Side-chain preferences of a minibinder against a dinitrogenase cofactor biosynthesis protein

The target was a dinitrogenase iron-molybdenum cofactor biosynthesis protein from Desulfurobacteriaceae, or possibly one domain of it, and the binder was a 90-residue miniprotein.

Target sequence: MKVAVPILDTEVQGKKLVNAHFGKSNYFAIVDIATEKLEVVKNPGLHLERGRGMLIADMFSEKNVKAVLVKEMGPGSFDKIRNILGIKVYLIPPQVKFLDDAIKKFKKGELEELLEPNEDRH

Starting binder sequence: NVDLSKVRQVVPGDINLIKAGARVVLEVAKEVRAKGLSSYESKEPTKVKATDSKGKDVEIEVRVEEMNPNRFVGVIIVDGEVEAIFAVLV

This is the structural model for those sequences.
């Protein structure tokens, strides 16, 4: 099972940081939960004004991503990810800052599923 | 002054330290635009002195990352620890 998380390029203490903004994140971490292998991919839609969520979702589908962990997700991305592709979206608590900690909470079933978008488009 | 309506906290922290960090982010954003840089990634943190919301003087390190021309992220580090992460709309 593969999980995607928006991340910053900046690392602190050698650890990757979770980014709040899904659609405009420079990078995503794709983590295979079974093997713990990590792939860092560049956002394919980074410079687009529109259709960004579609390109991201298509890339996640091609890589067999089944879940996305986010602090926020807007309506366009949520529609494509959750409603069209059936990729589940989980919330990262505000105080969680490291990728590894977000993944640990997901593996323990401690993250709540996001059932509707929680970010305005501004 | 920093317009807090343009600042979104990603990892919450001390609001006065976030204000100080946001000022650094805004100066970086102005430089990026003035020099016509296509992208920006901070390789070294900017060190500034600030006073936290309890009145304590603190040295903060600010790392800046451009998401797009209108959105920059700041990471505030105090004593090697992440104090806050925020985004600034520019």
């Amino acid at each position: 099972m593969k999980v995607a998380v928006p991340i910053l390029d900046t690392e602190v203490q050698g650890k990757k940081l979770v980014n709040a903004h899904f659609g405009k994140s420079n990078y995503f971490a794709i983590v295979d939960i079974a093997t713990e292998k990590l792939e860092v991919v560049k956002n394919p839609g980074l410079h687009l004004e529109r259709g960004r969520g579609m390109l991201i979702a298509d890339m996640f589908s091609e890589k067999n991503v089944k879940a996305v962990l986010v602090k926020e997700m807007g309506p366009g991305s949520f529609d494509k990810i959750r409603n069209i592709l059936g990729i589940k979206v989980y919330l990262i608590p505000p105080q969680v800052k490291f990728l590894d900690d977000a993944i640990k909470k997901f593996k323990k079933g401690e993250l709540e599923e996001l059932l509707e978008p929680n970010e305005d488009r501004h | 002054n920093v317009d807090l309506s343009k600042v979104r906290q990603v990892v919450p922290g001390d609001i006065n330290l976030i204000k100080a960090g946001a000022r650094v982010v805004l100066e970086v954003a102005k430089e990026v635009r003035a020099k016509g840089l296509s992208s920006y990634e901070s390789k070294e943190p900017t060190k500034v002195k600030a006073t936290d919301s309890k009145g304590k003087d603190v040295e903060i390190e600010v790392r800046v990352e451009e998401m797009n021309p209108n959105r920059f992220v700041g990471v505030i580090i105090v004593d090697g620890e992440v104090e806050a992460i925020f985004a600034v709309l520019v």

The site consisted of loops, apart from the strand residue Tyr27. Here the target offered nonpolar surface at Leu8, Val12, Leu17 and Phe98, polar groups including Gln13, His21 and Asn26, the acids Asp9 and Glu72, and the basic Lys24, Lys71 and Lys97. The binder met this site mainly with its first, third, fourth and fifth strands.

Every statement about binding rested on a prediction, with structures and outcomes alike computed rather than measured. Each trial mutated the best design so far, called the reference, and was ranked against it.

1. Glu81Lys reversed the charge of a residue in the binder's fifth strand that hydrogen-bonded to target Gln13. The variant was predicted to bind far worse than the starting design, which remained the reference. It could not be placed reliably on the target. Loss of the hydrogen bond may have contributed, as may the addition of positive charge against a site already bearing lysines.

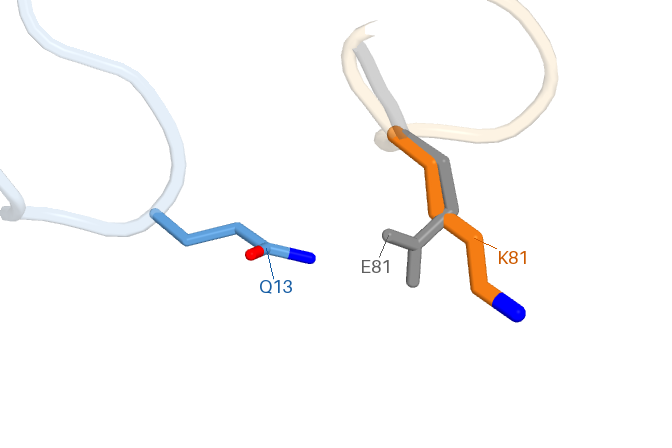
Glu81Lys laid onto the reference pose near target Gln13, with the old side chain in gray, the new one in orange and the target in blue. Dashes in these pictures mark polar contacts in a single prediction; the text follows the consensus of the predictions, so the two can differ.

2. Val10Gln placed a longer, polar side chain in the first strand, where valine lay against target Ala20 and Lys71 and made a backbone hydrogen bond to the latter. The mutation was predicted to strengthen binding and was carried forward. Glutamine kept the Ala20 contact and the backbone bond, and exchanged packing against Lys71 for a hydrogen bond to target His21. Reaching a polar partner probably accounted for the gain.

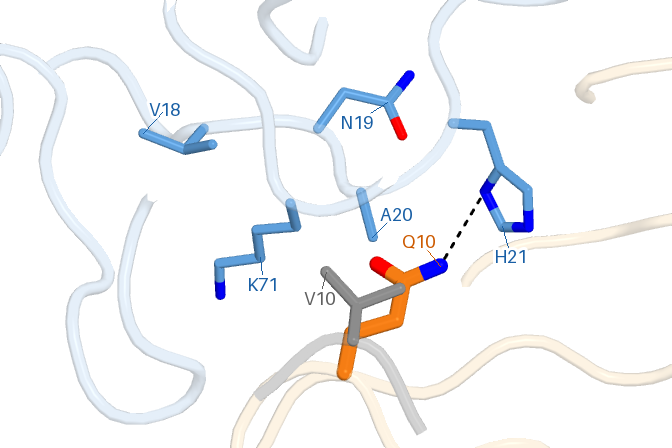
Val10Gln with target Ala20, His21, Lys71 and their neighbours.

3. In the third strand, Glu66Lys altered a residue that bonded to target Asn26 through its backbone. This variant scored above the reference and replaced it. Lysine made the same bond, so its own contacts did not explain the result. Elsewhere, binder Glu41 gained a hydrogen bond to target Tyr27, while binder Gln10 and Glu65 each lost one. A more favorable balance of charge was one possible cause.

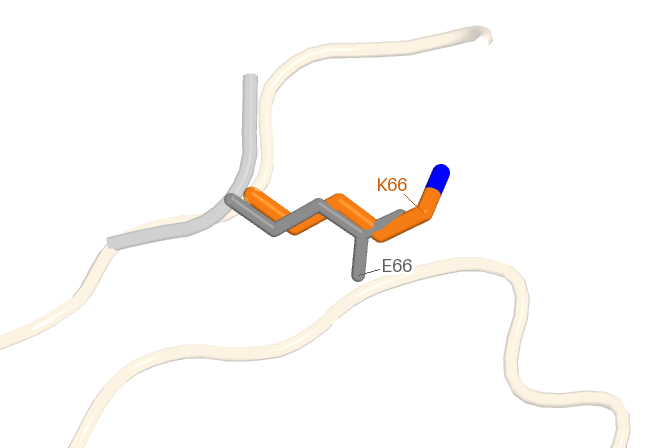
Glu66Lys, with no target residue near enough to be drawn.

4. Glu65Gln removed the charge from the adjacent residue, which rested on target Leu8 and Asp9 and hydrogen-bonded to target Asn26 and the Asp9 backbone. It was predicted to weaken binding greatly and was not kept. Glutamine still bonded to Asp9 but no longer engaged Leu8 or Asn26, and binder Lys66 also lost its bond to Asn26. The network apparently depended on a carboxylate, in which both oxygens accept hydrogen bonds.

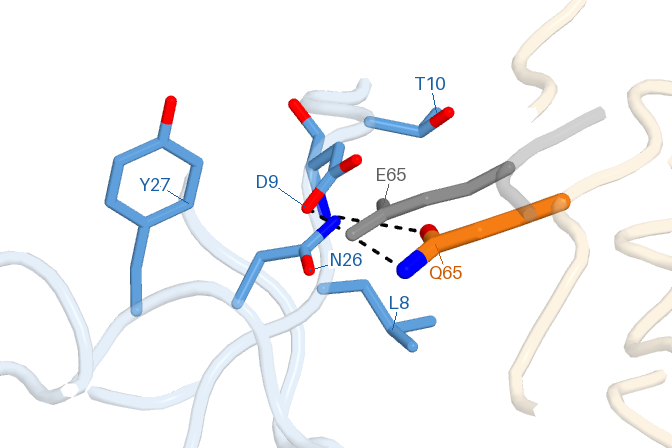
Glu65Gln among target Leu8, Asp9, Thr10, Asn26 and Tyr27.

5. Met67Ser shortened a third-strand side chain that lay across target His21 and Lys24. The variant scored about level with the reference, and methionine was retained. Serine only grazed target Lys24 and Asn26, while hydrogen bonds elsewhere were both gained and lost. Either the methionine packing contributed little or these adjustments made up for it.

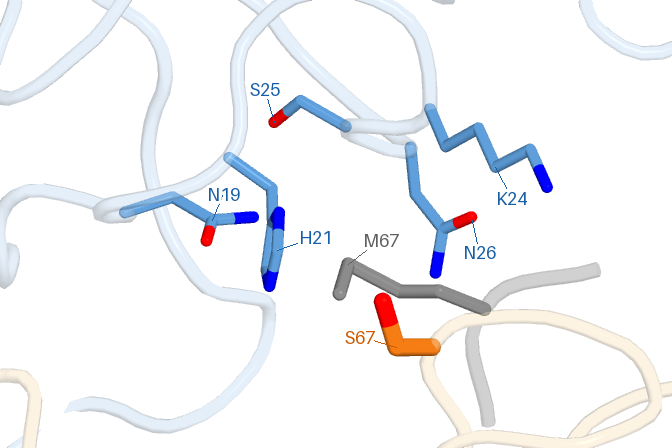
Met67Ser beside target Asn19, His21, Lys24, Ser25 and Asn26.

6. Met67Lys put a positive charge in place of the same methionine, next to target His21 and Lys24. Binding was predicted to be far worse, and the reference stood. No dependable model of the complex emerged. Since serine had been tolerated, the likelier cause was the lysine itself, perhaps repelled by target Lys24, rather than the loss of methionine.

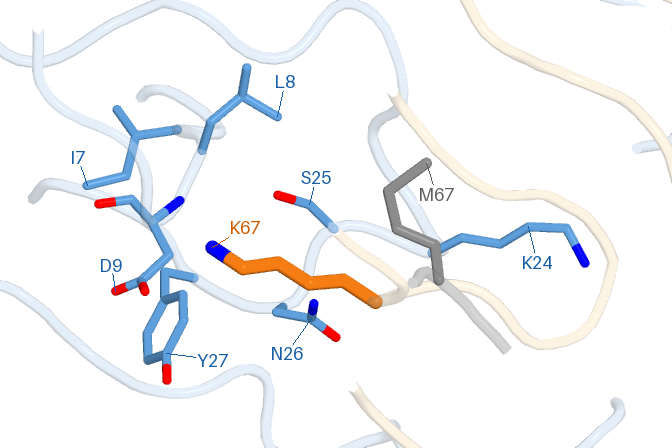
Met67Lys overlaid on the reference pose, with target residues including Leu8, Asp9, Lys24 and Asn26.

7. Gln10Lys+Glu65Tyr changed two binder residues, the first in contact with target Ala20 and His21 and the second with target Leu8, Asp9 and Asn26. The pair scored far below the reference and was dropped. Its position on the target was uncertain, and the two effects could not be separated, although trial 4 suggested that losing the glutamate might have been enough.

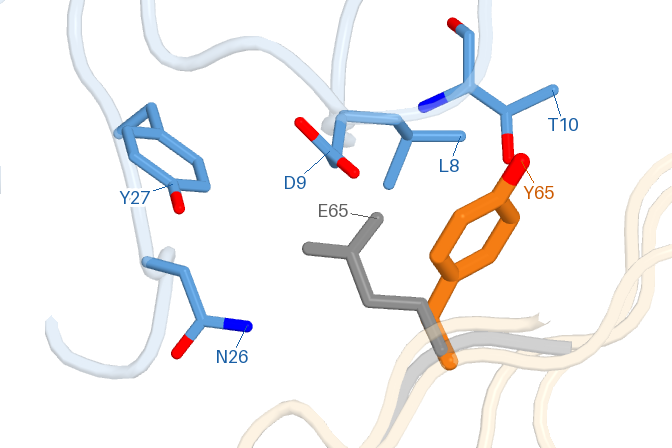
Glu65Tyr superimposed on the reference pose near target Leu8, Asp9 and Asn26.

8. Val73Ala trimmed a fourth-strand residue that sat against target Leu8. The variant was predicted to bind worse, so valine stayed. Alanine scarcely reached Leu8, and binder Ile85 lost its contact with that leucine as well. New hydrogen bonds at binder Gln10 apparently could not offset the poorer cover of this nonpolar patch.

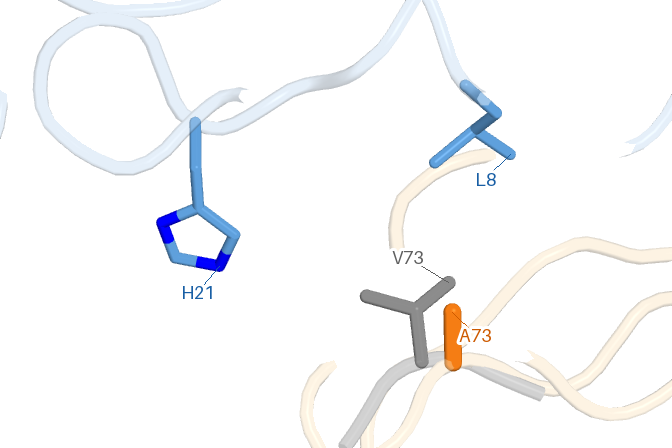
Val73Ala with target Leu8 and His21.

9. Val82Lys introduced a long, charged side chain into the fifth strand, where valine touched target Val12 and Lys97 and formed a backbone hydrogen bond with Lys97. The mutation was predicted to weaken binding severely and was discarded. The modelling gave no trustworthy arrangement of the two chains. Lysine was probably ill suited to a partly nonpolar setting beside another positive charge.

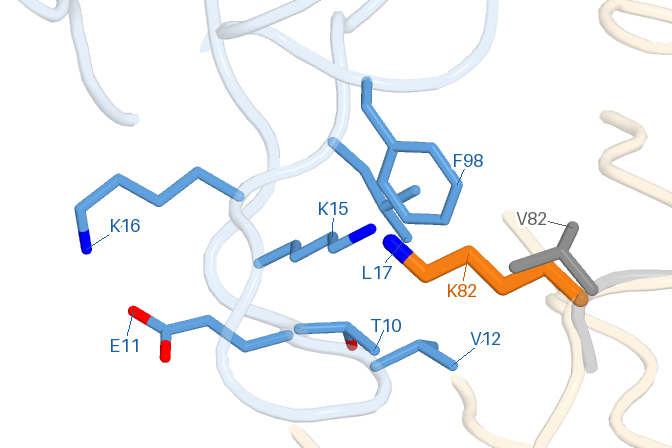
Val82Lys laid onto the reference pose, with target residues including Val12, Lys15, Leu17 and Phe98.

10. Val75Leu enlarged a fourth-strand residue that contacted target Thr10 and Leu17. It scored far below the reference, which was unchanged. Leucine retained only the Thr10 contact, and binder Glu65 and Lys66 both lost their hydrogen bonds to target Asn26. The extra bulk seemed to disturb the seating of the neighbouring strand, implying that shape mattered here as well as hydrophobicity.

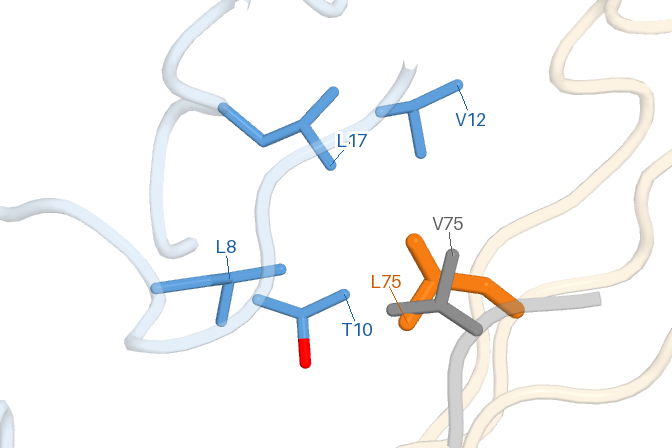
Val75Leu among target Leu8, Thr10, Val12 and Leu17.

11. Arg8Asn replaced a first-strand arginine that had formed a salt bridge with target Glu72 in the starting design, but only brushed target Glu72 and His122 in the reference. The variant was predicted to bind far worse and was set aside. It had no reliable bound structure. Such light contacts did not explain so large a loss, though longer-range attraction to Glu72 may have mattered.

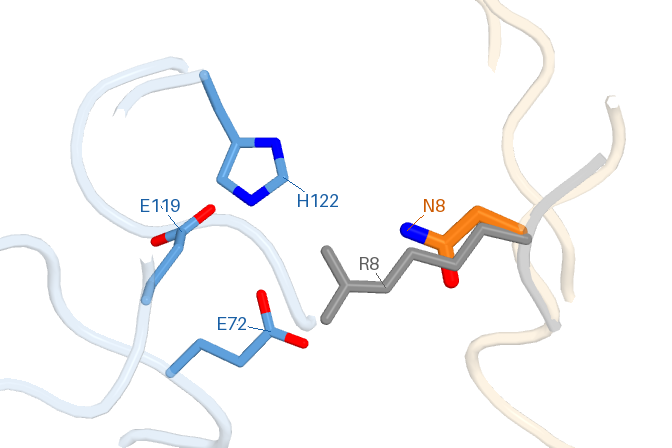
Arg8Asn overlaid on the reference pose near target Glu72, Glu119 and His122.

12. Glu41Ser+Arg71Leu removed two charges from the binder. Glu41, in a loop, lay against the similarly charged target Asp9 and hydrogen-bonded to target Tyr27, while Arg71, in the fourth strand, rested on target His21. Together the mutations were predicted to strengthen binding greatly, and both entered the reference. Serine hydrogen-bonded to Asp9, and leucine contacted target Lys24 as well as His21. Each may have relieved repulsion between like charges, but neither was tested alone, so the gain belonged to the pair.

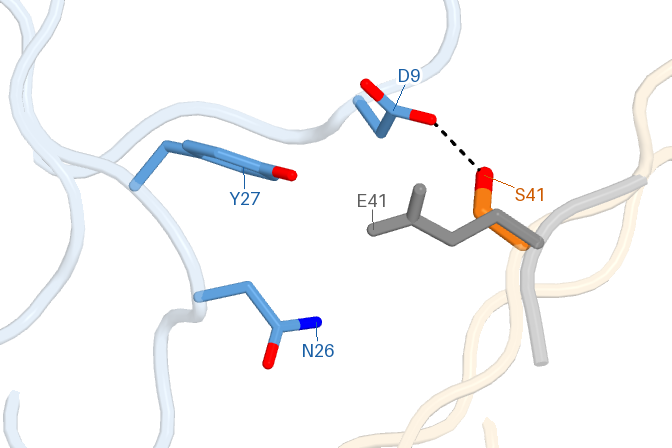
Glu41Ser with target Asp9, Asn26 and Tyr27.

13. Ala87Asp added a carboxylate to the fifth strand, where alanine made only marginal contact with target His21. The variant scored above the reference and took its place. Aspartate lay against His21 and hydrogen-bonded to it, while binder Gln10 switched its bond from that histidine to the backbone of target Ala20. Binder Gly80 also regained a backbone bond to target Gln13. The histidine probably found a more suitable partner in the acid.

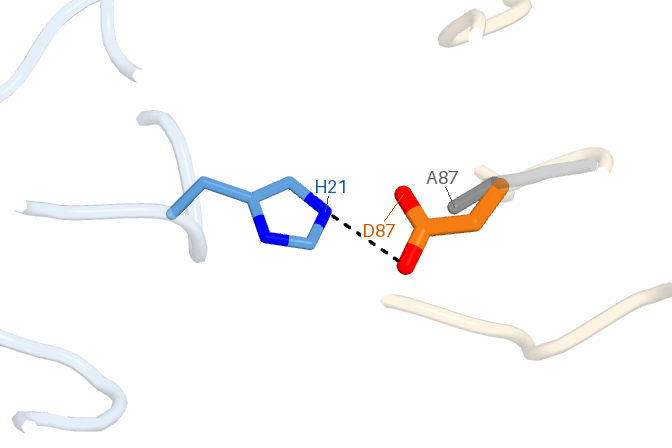
Ala87Asp beside target His21.

14. Glu65Val substituted a short, nonpolar side chain for the binder glutamate that engaged target Leu8, Asp9 and Asn26. It was predicted to bind far worse, and glutamate was kept. Valine touched only target Thr10, and binder Ser41 lost its hold on Asp9. The likely reason was that a valine side chain could supply none of the former hydrogen bonds.

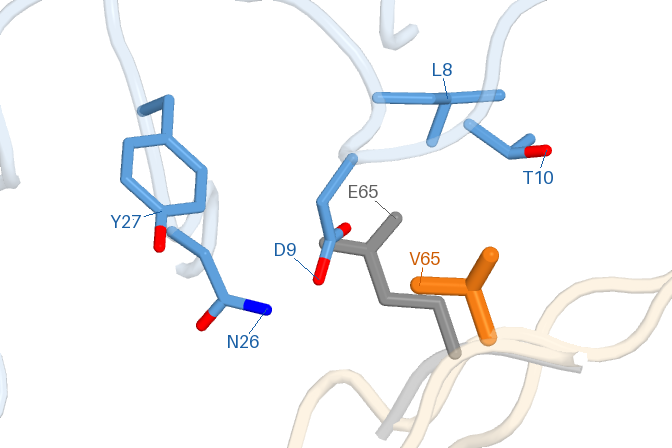
Glu65Val with target Leu8, Asp9, Thr10, Asn26 and Tyr27.

15. Gln10Arg lengthened the first-strand residue that lay against target Ala20 and bonded to its backbone. Predicted binding was essentially unchanged, and the reference kept glutamine. Arginine preserved the packing against Ala20 and formed a salt bridge with target Glu72 in place of the hydrogen bond. One polar interaction seemingly substituted for another.

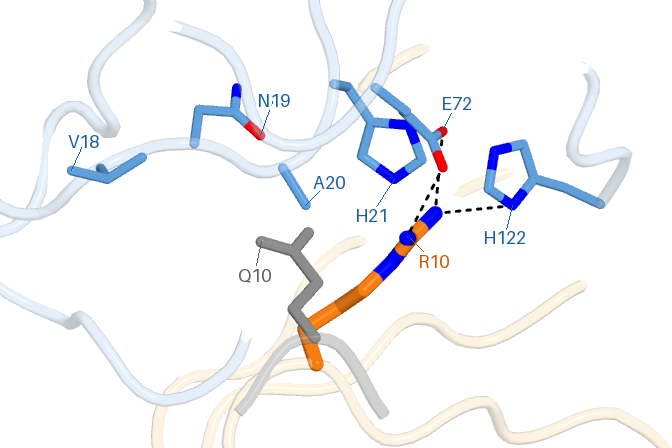
Gln10Arg near target residues including Ala20, His21 and Glu72.

16. Glu65His set an imidazole ring where the binder's glutamate bonded to target Asn26 and the backbone of target Asp9. The variant scored far below the reference and was not adopted. Its placement was too uncertain for contacts to be read. Although histidine can form hydrogen bonds, it presumably lacked the charge and geometry that this position required.

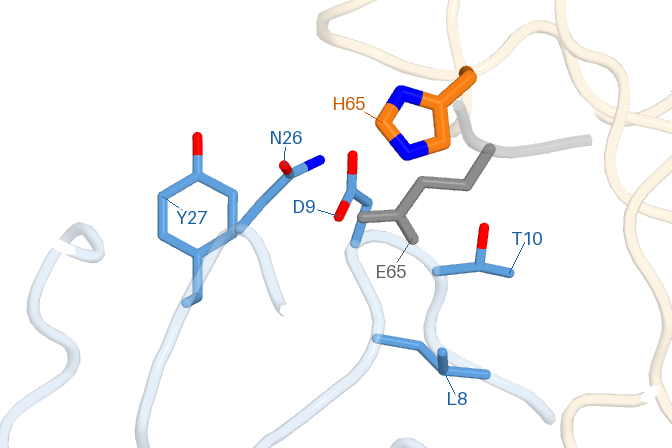
Glu65His and the surrounding target residues, including Leu8, Asp9 and Asn26.

17. Glu65Arg reversed the charge of that glutamate, which lay against target Leu8 and the acidic Asp9. The mutation was predicted to weaken binding sharply, leaving the reference as it was. No convincing complex was obtained. A cation might seem a natural partner for Asp9, but the glutamate had bonded to that residue's backbone, presumably as an acceptor, a role the arginine side chain could not fill.

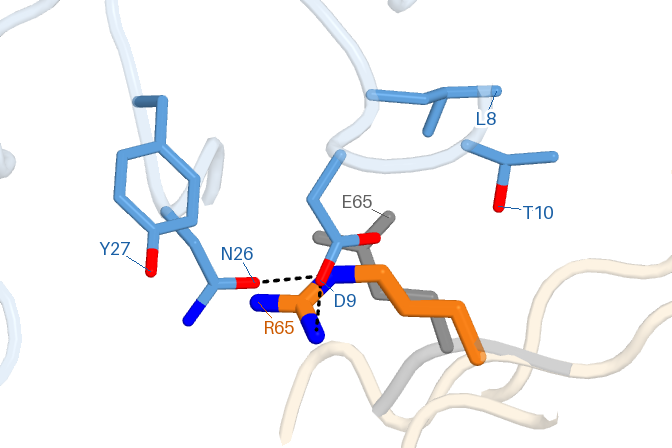
Glu65Arg shown with target Leu8, Asp9, Thr10, Asn26 and Tyr27.

18. Glu65Lys+Glu81Gln replaced two binder glutamates, the first bonded to target Asp9 and Asn26 and the second by then only skimming target Gln13. The variant was predicted to bind far worse and was rejected. Its binding mode could not be established. The other results at position 65 pointed to the lysine as a sufficient cause, but the effect of Glu81Gln alone remained unknown.

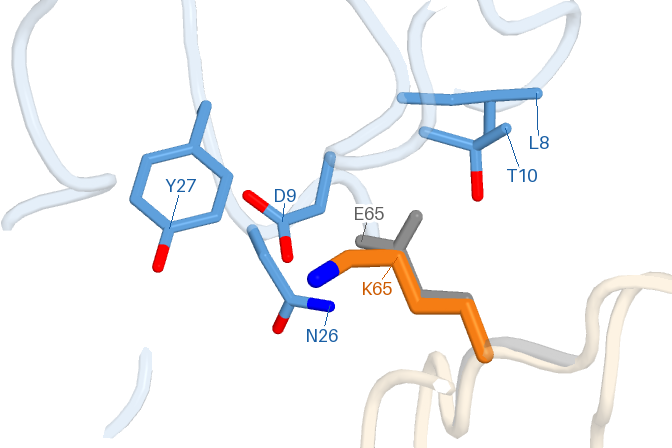
Glu65Lys laid onto the reference pose near target Leu8, Asp9 and Asn26.

The best design overall was that of trial 13, carrying Val10Gln+Glu41Ser+Glu66Lys+Arg71Leu+Ala87Asp. It was predicted to bind far better than the starting design, and its interface was modelled with confidence.

Final binder sequence: NVDLSKVRQQVPGDINLIKAGARVVLEVAKEVRAKGLSSYSSKEPTKVKATDSKGKDVEIEVRVEKMNPNLFVGVIIVDGEVEAIFDVLV

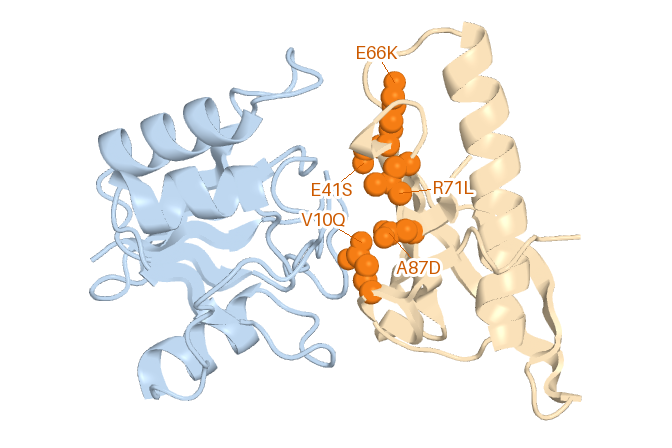
The whole final complex, with the target in pale blue, the binder in pale orange and the side chains that differ from the start as orange spheres.

The predictions favored a closely fitted nonpolar centre with specific polar contacts around it. Binder Val73, Val75 and Val82, together with the untested Ile77 and Ile85, covered target Leu8, Val12, Leu17 and Phe98. Valine was preferred to a smaller residue at 73, a larger one at 75 and a charged one at 82. The best-supported requirement was glutamate at binder position 65, bonded to target Asn26 and the Asp9 backbone, where even glutamine scored far below it.

Around this centre, the predictions favored a binder with aspartate at 87 facing target His21, arginine at 8 near target Glu72, and a long polar residue, glutamine or arginine, at 10. They also preferred lysine to glutamate at 66 and, as a pair, the uncharged Ser41 and Leu71 beside target Asp9 and Lys24. Binder position 67 accepted methionine or serine. The changes to avoid, on the computed evidence, were replacing Glu65, exchanging Arg8 for asparagine, resizing the central valines, and placing lysine at 67, 81 or 82.